The binder studied here is a nanobody, and it covers a patch of its target made of a β-strand, the helix beside it and both ends of the chain. That target is a putative Se/S carrier protein-like domain-containing protein from Chloroflexota.

Target sequence: MKEFVLLVYTSSHAIGIEKKLKNLGVPCKLSSIPRNLSSDCGICVRFDEIGLKTVEDLVKTLPFDIQEIVALES

Starting nanobody: QVQLQESGGGLVQAGGSLTLSCAVSGLTSSILVLGWFRQAPGKEREFVAAIVWDTGSTYYTDSVKGRFTISRDNAKNTVFLQMNSLKPEDTAVYYCAATEHLFNRTFGDLSRINYWGQGTQVTVSS

Structure prediction before any mutation:
């Protein structure tokens, strides 16, 4: 199953996004930043390819910027 | 290794149409986005269009919205750019690009692009 991380600028952004995704029924979790990546806050939202479209759509509606979505090597 | 090969460029009159193709070989599971950038003479390379390989979601720069359409053929590992209603200001070398990064509101950081094609010239005459 292909996996992704959503990187954010603040931990409150990651926490809020995880909550919104769970309310939408998207399996996800807060996780530490993968070693080969960097972010300002040290945590990210991890999810799989089934949730990718929903994450893209949610991000377009947010009143703040996210850093990026990155595909993980499997 | 990922390799990108563009084709379909050429000379076209203003108002005309052209389809660019990008054949992708060596695609890895870490590649998330394929897209098109362009560089006019004397200008910096700029974002045109992108498609998320797995979802088919598309993104466009404002100046091409409604005129250009990015699409994919997963069976042939090919990305297309359909260019309609072409204008002289669309004249540029067009580059196929691939990356593992999807940026929420910008594709302006070219250092995040992992792979570039060789480019194909599009010239729009008035």
């Amino acid at each position: 199953m292909k996996e992704f991380v959503l990187l954010v600028y603040t931990s409150s952004h990651a926490i809020g996004i995880e909550k919104k995704l769970k309310n939408l029924g998207v399996p996800c979790k807060l996780s530490s930043i993968p070693r080969n990546l960097s972010s300002d806050c040290g945590i990210c939202v991890r999810f799989d390819e089934i949730g990718l479209k929903t994450v893209e759509d949610l991000v377009k509606t947010l009143p703040f910027d996210i850093q990026e979505i990155v595909a993980l090597e499997s | 290794q990922v390799q990108l090969q563009e084709s379909g460029g050429g000379l076209v009159q203003a108002g005309g149409s052209l389809t660019l193709s990008c054949a992708v070989s060596g695609l890895t599971s870490s590649i998330l986005v394929l897209g098109w950038f362009r560089q006019a003479p004397g200008k910096e390379r700029e974002f045109v269009a992108a498609i998320v390989w797995d979802t088919g979601s598309t993104y466009y720069t404002d100046s091409v919205k409604g005129r250009f359409t990015i699409s994919r053929d997963n069976a042939k590992n090919t990305v297309f750019l359909q260019m309609n209603s072409l204008k002289p200001e669309d004249t540029a070398v067009y580059y196929c690009a691939a990356t593992e990064h999807l940026f929420n509101r910008t594709f302006g950081d070219l250092s995040r692009i992992n792979y570039w094609g060789q480019g194909t010239q599009v010239t729009v005459s008035s």

Residues are numbered sequentially along each chain, not by an antibody scheme. All structures and binding changes come from a computational model, and none is measured. Each trial alters the working design, the best version so far, and is compared with it.

## Trial 1: Asn104

In the binder's CDR3 loop, Asn104 rests against the target's Val59 and Ile66. True or false: with glutamine in place of Asn104, the binder holds the target less well?

False; predicted binding improves, and Gln104 joins the working design. The longer side chain only grazes the target's Gln67, so the contacts don't explain the gain.

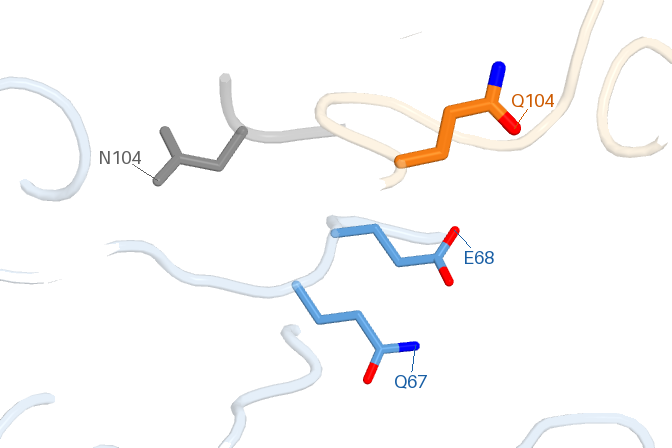
Glutamine in place of Asn104 near Gln67 and Glu68, with the old binder laid onto the new pose (old side chain gray, new orange, target residues blue). Only one of the repeated predictions is pictured each time, with dashes for its possible hydrogen bonds; some don't hold up in repeat predictions, and the text doesn't count them.

## Trial 2: Thr55 and Phe103

Thr55 in CDR2 lies against the target's Leu52, Lys53 and Glu56, hydrogen-bonding to the last, while Phe103 in CDR3 leans on Glu68. With valine in place of Thr55 and tyrosine in place of Phe103, is binding tighter or looser?

Far looser, by prediction, and the model cannot place the binder reliably. Valine lacks threonine's hydrogen-bonding hydroxyl, but this trial alone cannot separate the swaps.

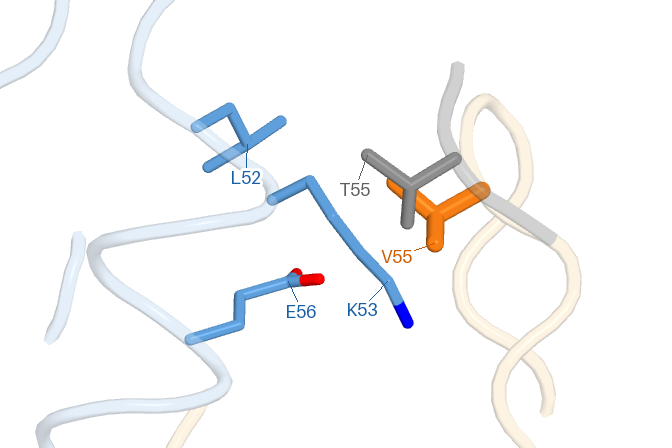
Valine in place of Thr55, with the target's Leu52, Lys53 and Glu56.

## Trial 3: Tyr59 and Gln104

Tyr59 in CDR2 hydrogen-bonds to the target's Glu56 and touches Lys60, while Gln104 brushes Gln67. What's the verdict on valine in place of Tyr59 together with phenylalanine in place of Gln104?

Strongly unfavorable: predicted binding is much weaker, with no dependable arrangement of the complex. Lost reach at position 59, added bulk at 104, or both could be responsible.

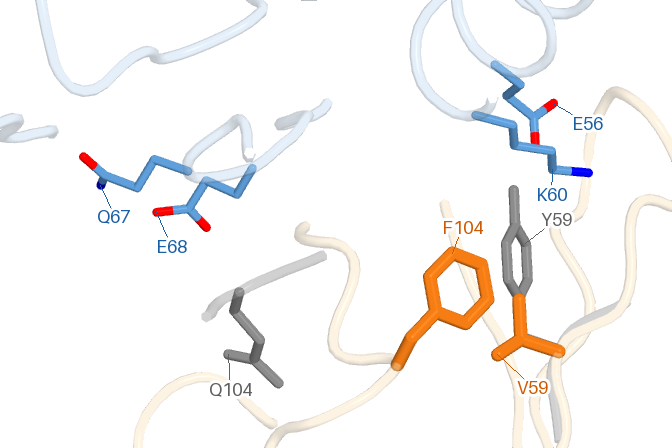
Valine in place of Tyr59 and phenylalanine in place of Gln104, laid onto the earlier pose beside Glu56, Lys60, Gln67 and Glu68.

## Trial 4: Tyr59

The binder's Tyr59 reaches across to Glu56 and Lys60 on the target helix. Before aspartate in place of Tyr59 goes on the order sheet, does it hurt?

Yes, modelled binding suffers badly, and the docking becomes uncertain. Aspartate might seem a partner for Lys60, but it removes the ring and probably puts a negative charge too near Glu56.

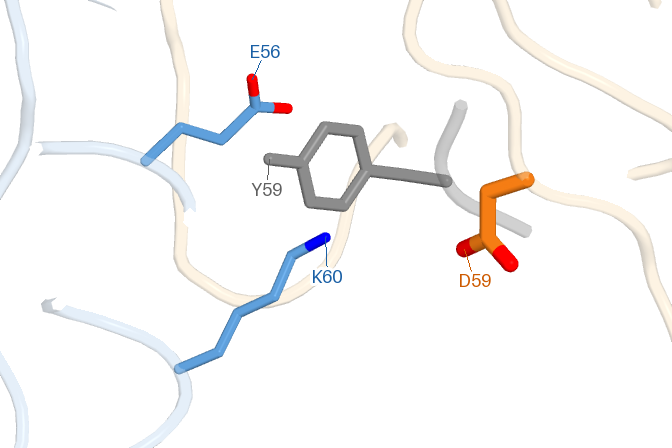
Aspartate in place of Tyr59, with the target's Glu56 and Lys60.

## Trial 5: Ser29

Ser29 in CDR1 makes a backbone hydrogen bond to the target's Lys2 and also hydrogen-bonds to Ser74. Consider leucine in place of Ser29: does it raise, lower or preserve binding?

It lowers predicted binding. The bond to Lys2 survives, but the one to Ser74 goes, and leucine appears to find no hydrophobic contact in return.

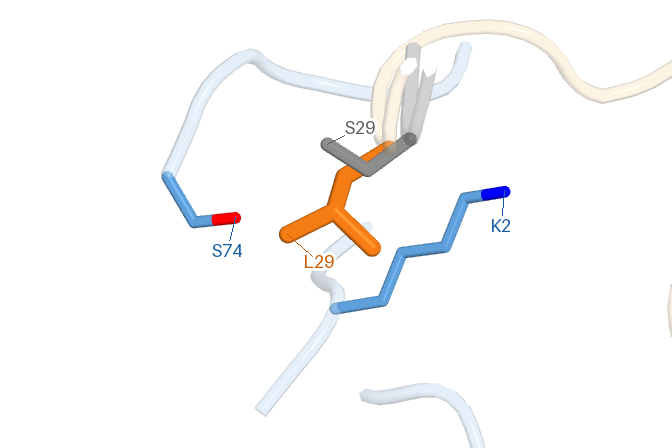
Leucine in place of Ser29, with the target's Lys2 and Ser74.

## Trial 6: Ser57

Ser57 in CDR2 hydrogen-bonds to the target's Lys53 and Glu56. Does lysine in place of Ser57 disrupt the association?

Yes, severely in the prediction, which offers no trustworthy binding position. Although the helix carries acidic residues, a long, positive side chain probably cannot fit where the small hydroxyl does, and Lys53 may repel it.

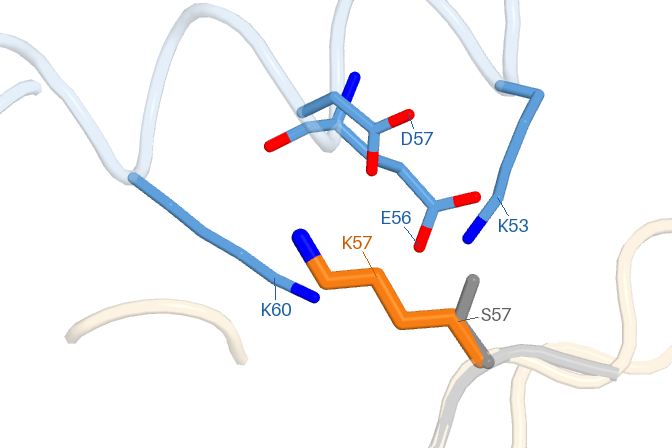
Lysine in place of Ser57, laid onto the earlier pose beside the target's Lys53, Glu56, Asp57 and Lys60.

## Trial 7: His101

His101 in CDR3 lies over the target's Glu68 and Val70 and hydrogen-bonds to Glu68. True or false: with glutamate in place of His101, the binder holds the target less well?

True; computed binding falls sharply, and the complex is poorly defined. The likely cause is that an acid now faces Glu68, with no ring left to cover Val70.

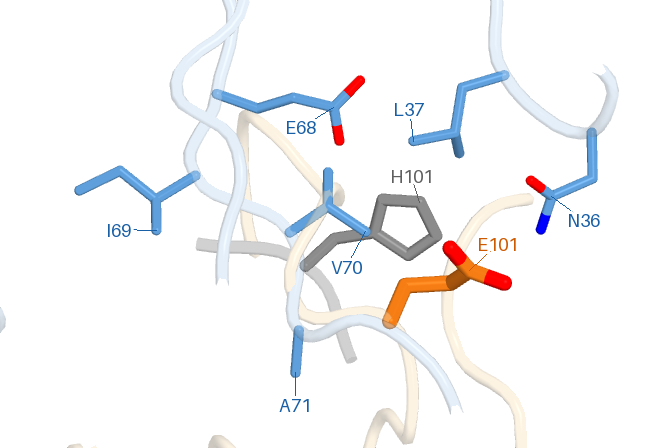
Glutamate in place of His101, laid onto the earlier pose beside Leu37 and the strand from Glu68 to Ala71.

## Trial 8: Leu32

Leu32 in CDR1 nestles against the target's Phe4 and Ile69. Would aspartate in place of Leu32 tighten or loosen the grip?

It is predicted to loosen it greatly, and the model settles on no convincing fit. Pressing a charge against hydrophobic side chains costs it contact with water, probably with little compensation here.

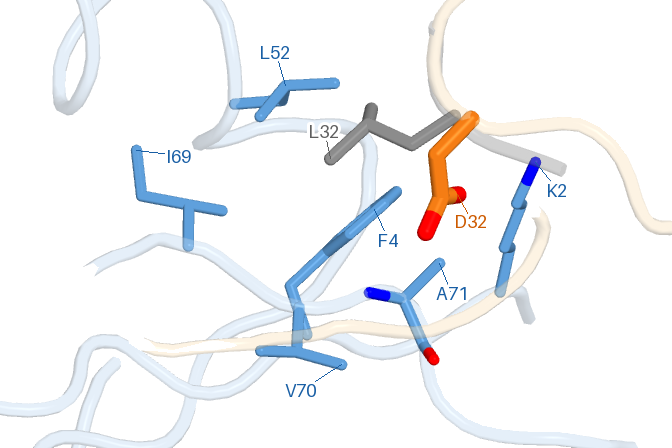
Aspartate in place of Leu32, laid onto the earlier pose near Lys2, Phe4, Leu52 and Ile69.

## Trial 9: Val52

The binder's Val52, in CDR2, sits against the target's Glu56. What's the verdict on isoleucine in its place?

Very unfavorable: expected binding drops steeply, and the binder's placement is in doubt. Isoleucine is only one carbon larger, which suggests a tight space, though the contacts don't establish that.

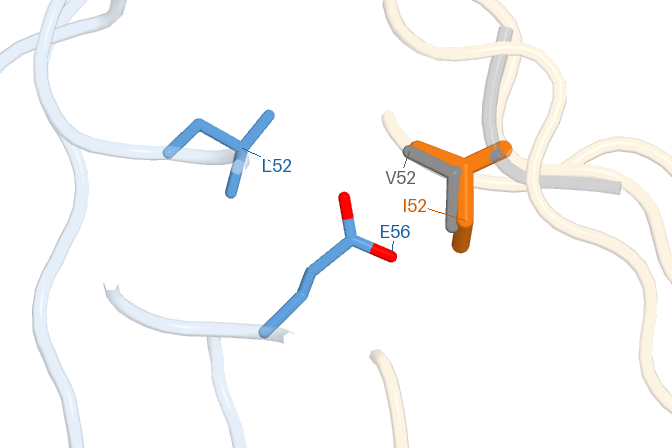
Isoleucine in place of Val52, with the target's Leu52 and Glu56.

## Trial 10: Asp54

Asp54 in CDR2 forms a salt bridge with the target's Lys2. Would ordering asparagine in place of Asp54 cost any binding?

Yes, predicted binding weakens. Asn54 hydrogen-bonds to the target's Glu49 instead. Elsewhere, the binder's Ser30 gains a hydrogen bond to Glu73, and its Glu100 loses touch with Val70. The new bonds apparently do not repay the lost charge pair.

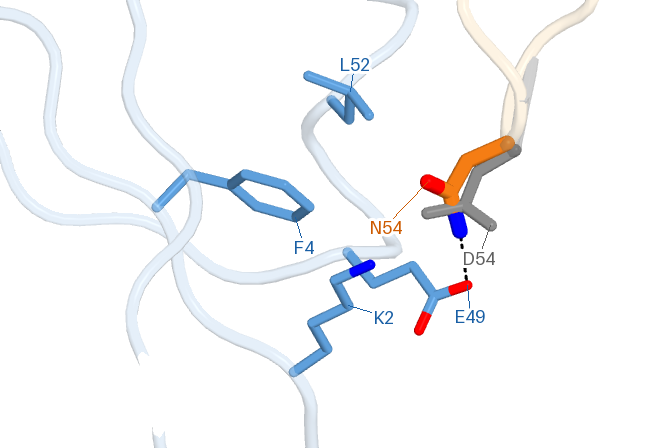
Asparagine in place of Asp54, with the target's Lys2, Phe4, Glu49 and Leu52.

## Trial 11: Thr55

The binder's Thr55 touches Leu52 and Lys53 and hydrogen-bonds to Glu56 on the target helix. Consider valine in place of Thr55, this time alone: does binding rise, fall or hold?

It falls a long way in the model, with no reliable docking. The two side chains have nearly the same shape, so the hydroxyl's bond to Glu56 is probably what matters. This swap could account for trial 2 by itself, leaving the effect of tyrosine at 103 unknown.

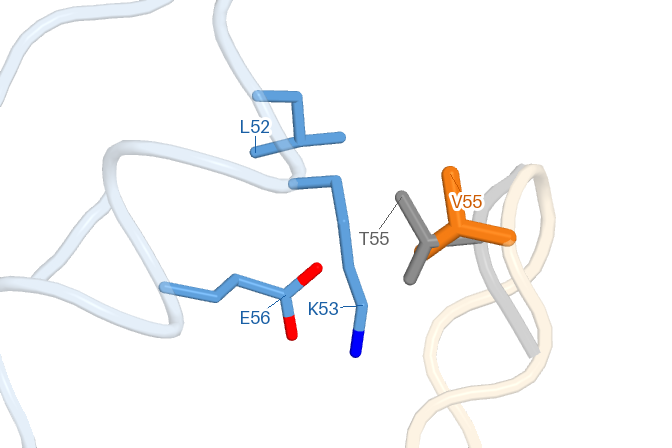
Valine in place of Thr55, laid onto the earlier pose beside Leu52, Lys53 and Glu56.

## Trial 12: Phe103

The ring of the binder's Phe103 rests on the target's Glu68. Does leucine in place of Phe103 disturb the association?

Yes, the predicted association is weaker. Leu103 still touches Glu68, and the binder's Gln104 picks up a contact with Val59, so the contacts offer no clear reason.

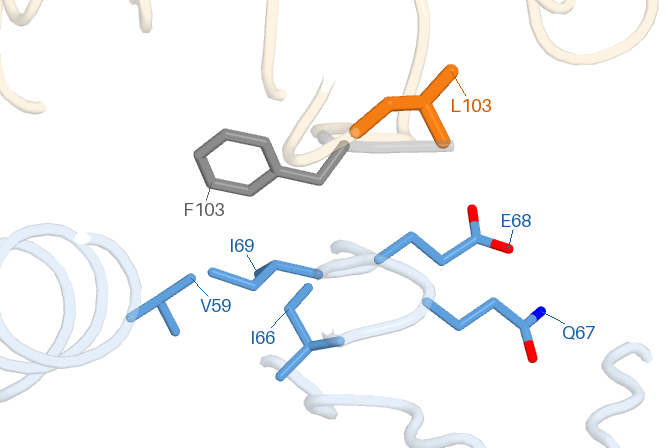
Leucine in place of Phe103, with the target's Val59 and Ile66 through Ile69.

## Trial 13: Glu100 and His101

Glu100 in CDR3 touches the target's Val70, bonds backbone to backbone with Ala71 and sits near the like charge of Glu73. His101 touches Val70 and hydrogen-bonds to Glu68. True or false: with lysine in place of Glu100 and tyrosine in place of His101, the binder holds less well?

False; it is predicted to bind better, and both swaps enter the working design. Lys100 keeps the Val70 contact and backbone bond. Tyr101 covers Glu68 and Val70 without histidine's hydrogen bond, and Gln104 now meets the target's Val59 and Asp65. Relief of the repulsion with Glu73 may help, as may the larger ring, but neither swap is tested alone.

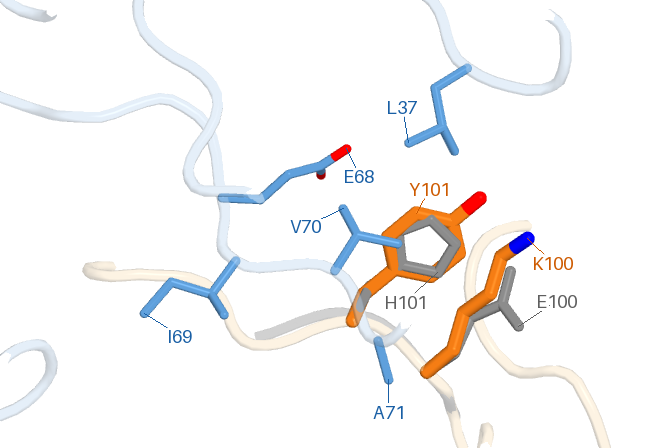
Lysine in place of Glu100 and tyrosine in place of His101, with Leu37 and Glu68 through Ala71.

## Trial 14: Phe103

The binder's Phe103 still leans on the target's Glu68. Does serine in place of Phe103 make for tighter or looser binding?

Tighter, according to the model, so Ser103 is carried forward. It keeps the Glu68 contact, while Gln104 loses its contacts with the target's Val59, Asp65 and Ile66. A small polar group may suit this charged neighbor better than phenylalanine or leucine. That is tentative, since leucine was tried before positions 100 and 101 changed.

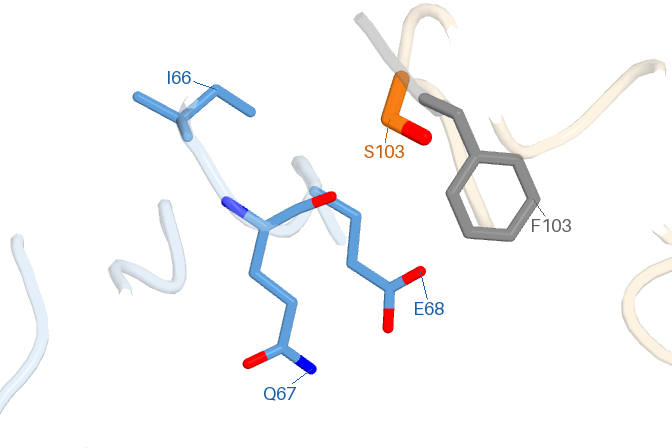
Serine in place of Phe103, with the target's Ile66, Gln67 and Glu68.

## Trial 15: Leu32

The binder's Leu32 now contacts the target's Phe4, Leu52 and Ile69. What's the verdict on arginine in place of Leu32?

Heavily unfavorable: predicted binding is far weaker, and the binder finds no secure position. With aspartate faring similarly, this hydrophobic patch seems to reject charge of either sign.

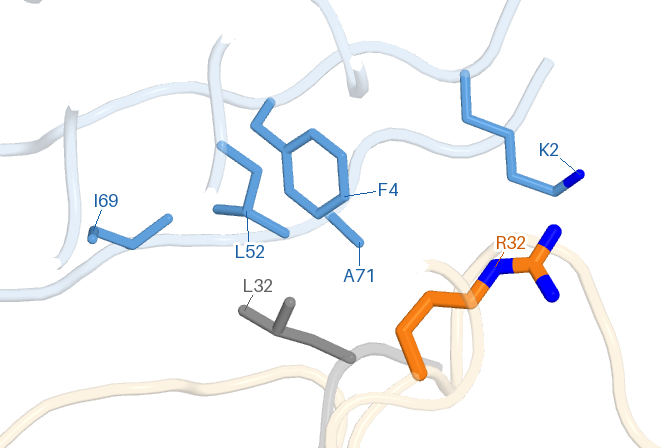
Arginine in place of Leu32, with the target's Lys2, Phe4, Leu52, Ile69 and Ala71.

## Trial 16: Asp54 and Leu102

Asp54 pairs with the target's Lys2. Leu102 in CDR3 touches Glu56 and Ile69 and bonds to the Ile69 backbone through its own. Before we order glutamate in place of Asp54 with proline in place of Leu102, does the combination hurt?

Yes, computed binding suffers greatly, and the model is unsure how the proteins meet. Proline has no backbone NH to offer the strand, and the longer glutamate could misalign the salt bridge, but their effects cannot be separated.

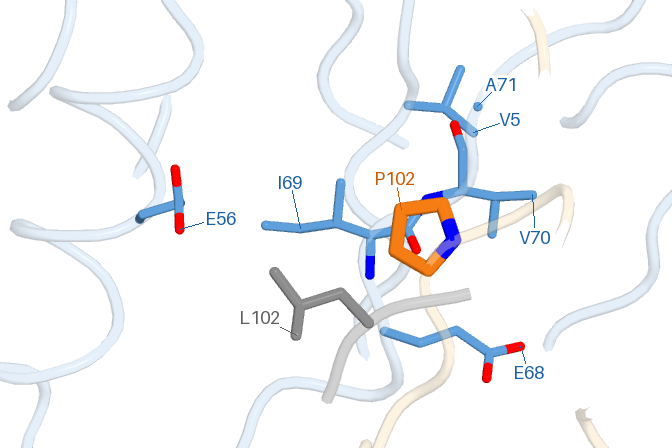
Proline in place of Leu102, laid onto the earlier pose beside Val5, Glu56 and Glu68 through Ala71.

## What this target wants

The best design is the one from trial 14, carrying Lys100, Tyr101, Ser103 and Gln104. It is predicted to bind far better than the starting nanobody, with a confidently modelled interface.

Final nanobody: QVQLQESGGGLVQAGGSLTLSCAVSGLTSSILVLGWFRQAPGKEREFVAAIVWDTGSTYYTDSVKGRFTISRDNAKNTVFLQMNSLKPEDTAVYYCAATKYLSQRTFGDLSRINYWGQGTQVTVSS

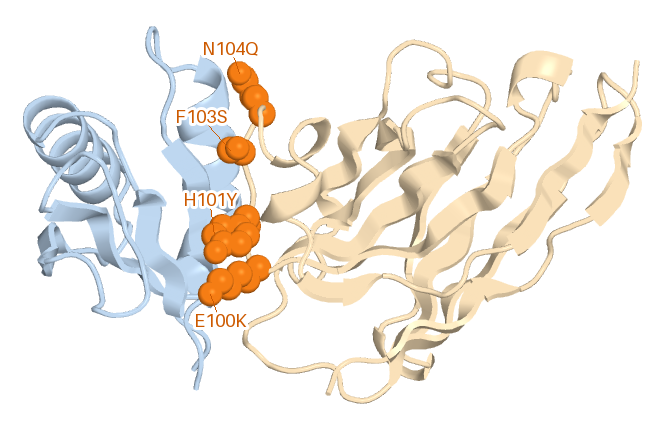
The final complex, with the target pale blue, the binder pale orange and the side chains that differ from the start as orange spheres.

Against the target helix, the predictions favor leaving CDR2 as it is: compact valine at binder position 52, small hydroxyl-bearing side chains at 55 and 57 to hydrogen-bond with Glu56, and tyrosine at 59 against Lys60. They also favor aspartate at 54 to pair with the target's Lys2. In CDR1, they prefer serine to leucine at 29 and want leucine at 32 against the target's Phe4, Leu52 and Ile69.

Along the target strand, the modelled interface rests on backbone bonds from binder positions 100 and 102 to Ala71 and Ile69, and on a salt bridge from the binder's Arg112 to Glu68. All the gains come in CDR3, where the predictions favor lysine at 100 together with tyrosine at 101, serine at 103 and glutamine at 104.

They argue against charge at binder position 32, acids at 59 or 101, larger side chains at 52 or 57, and losing the hydroxyl at 55 or the charge at 54. Proline at 102 is also suspect, though it was never tried alone.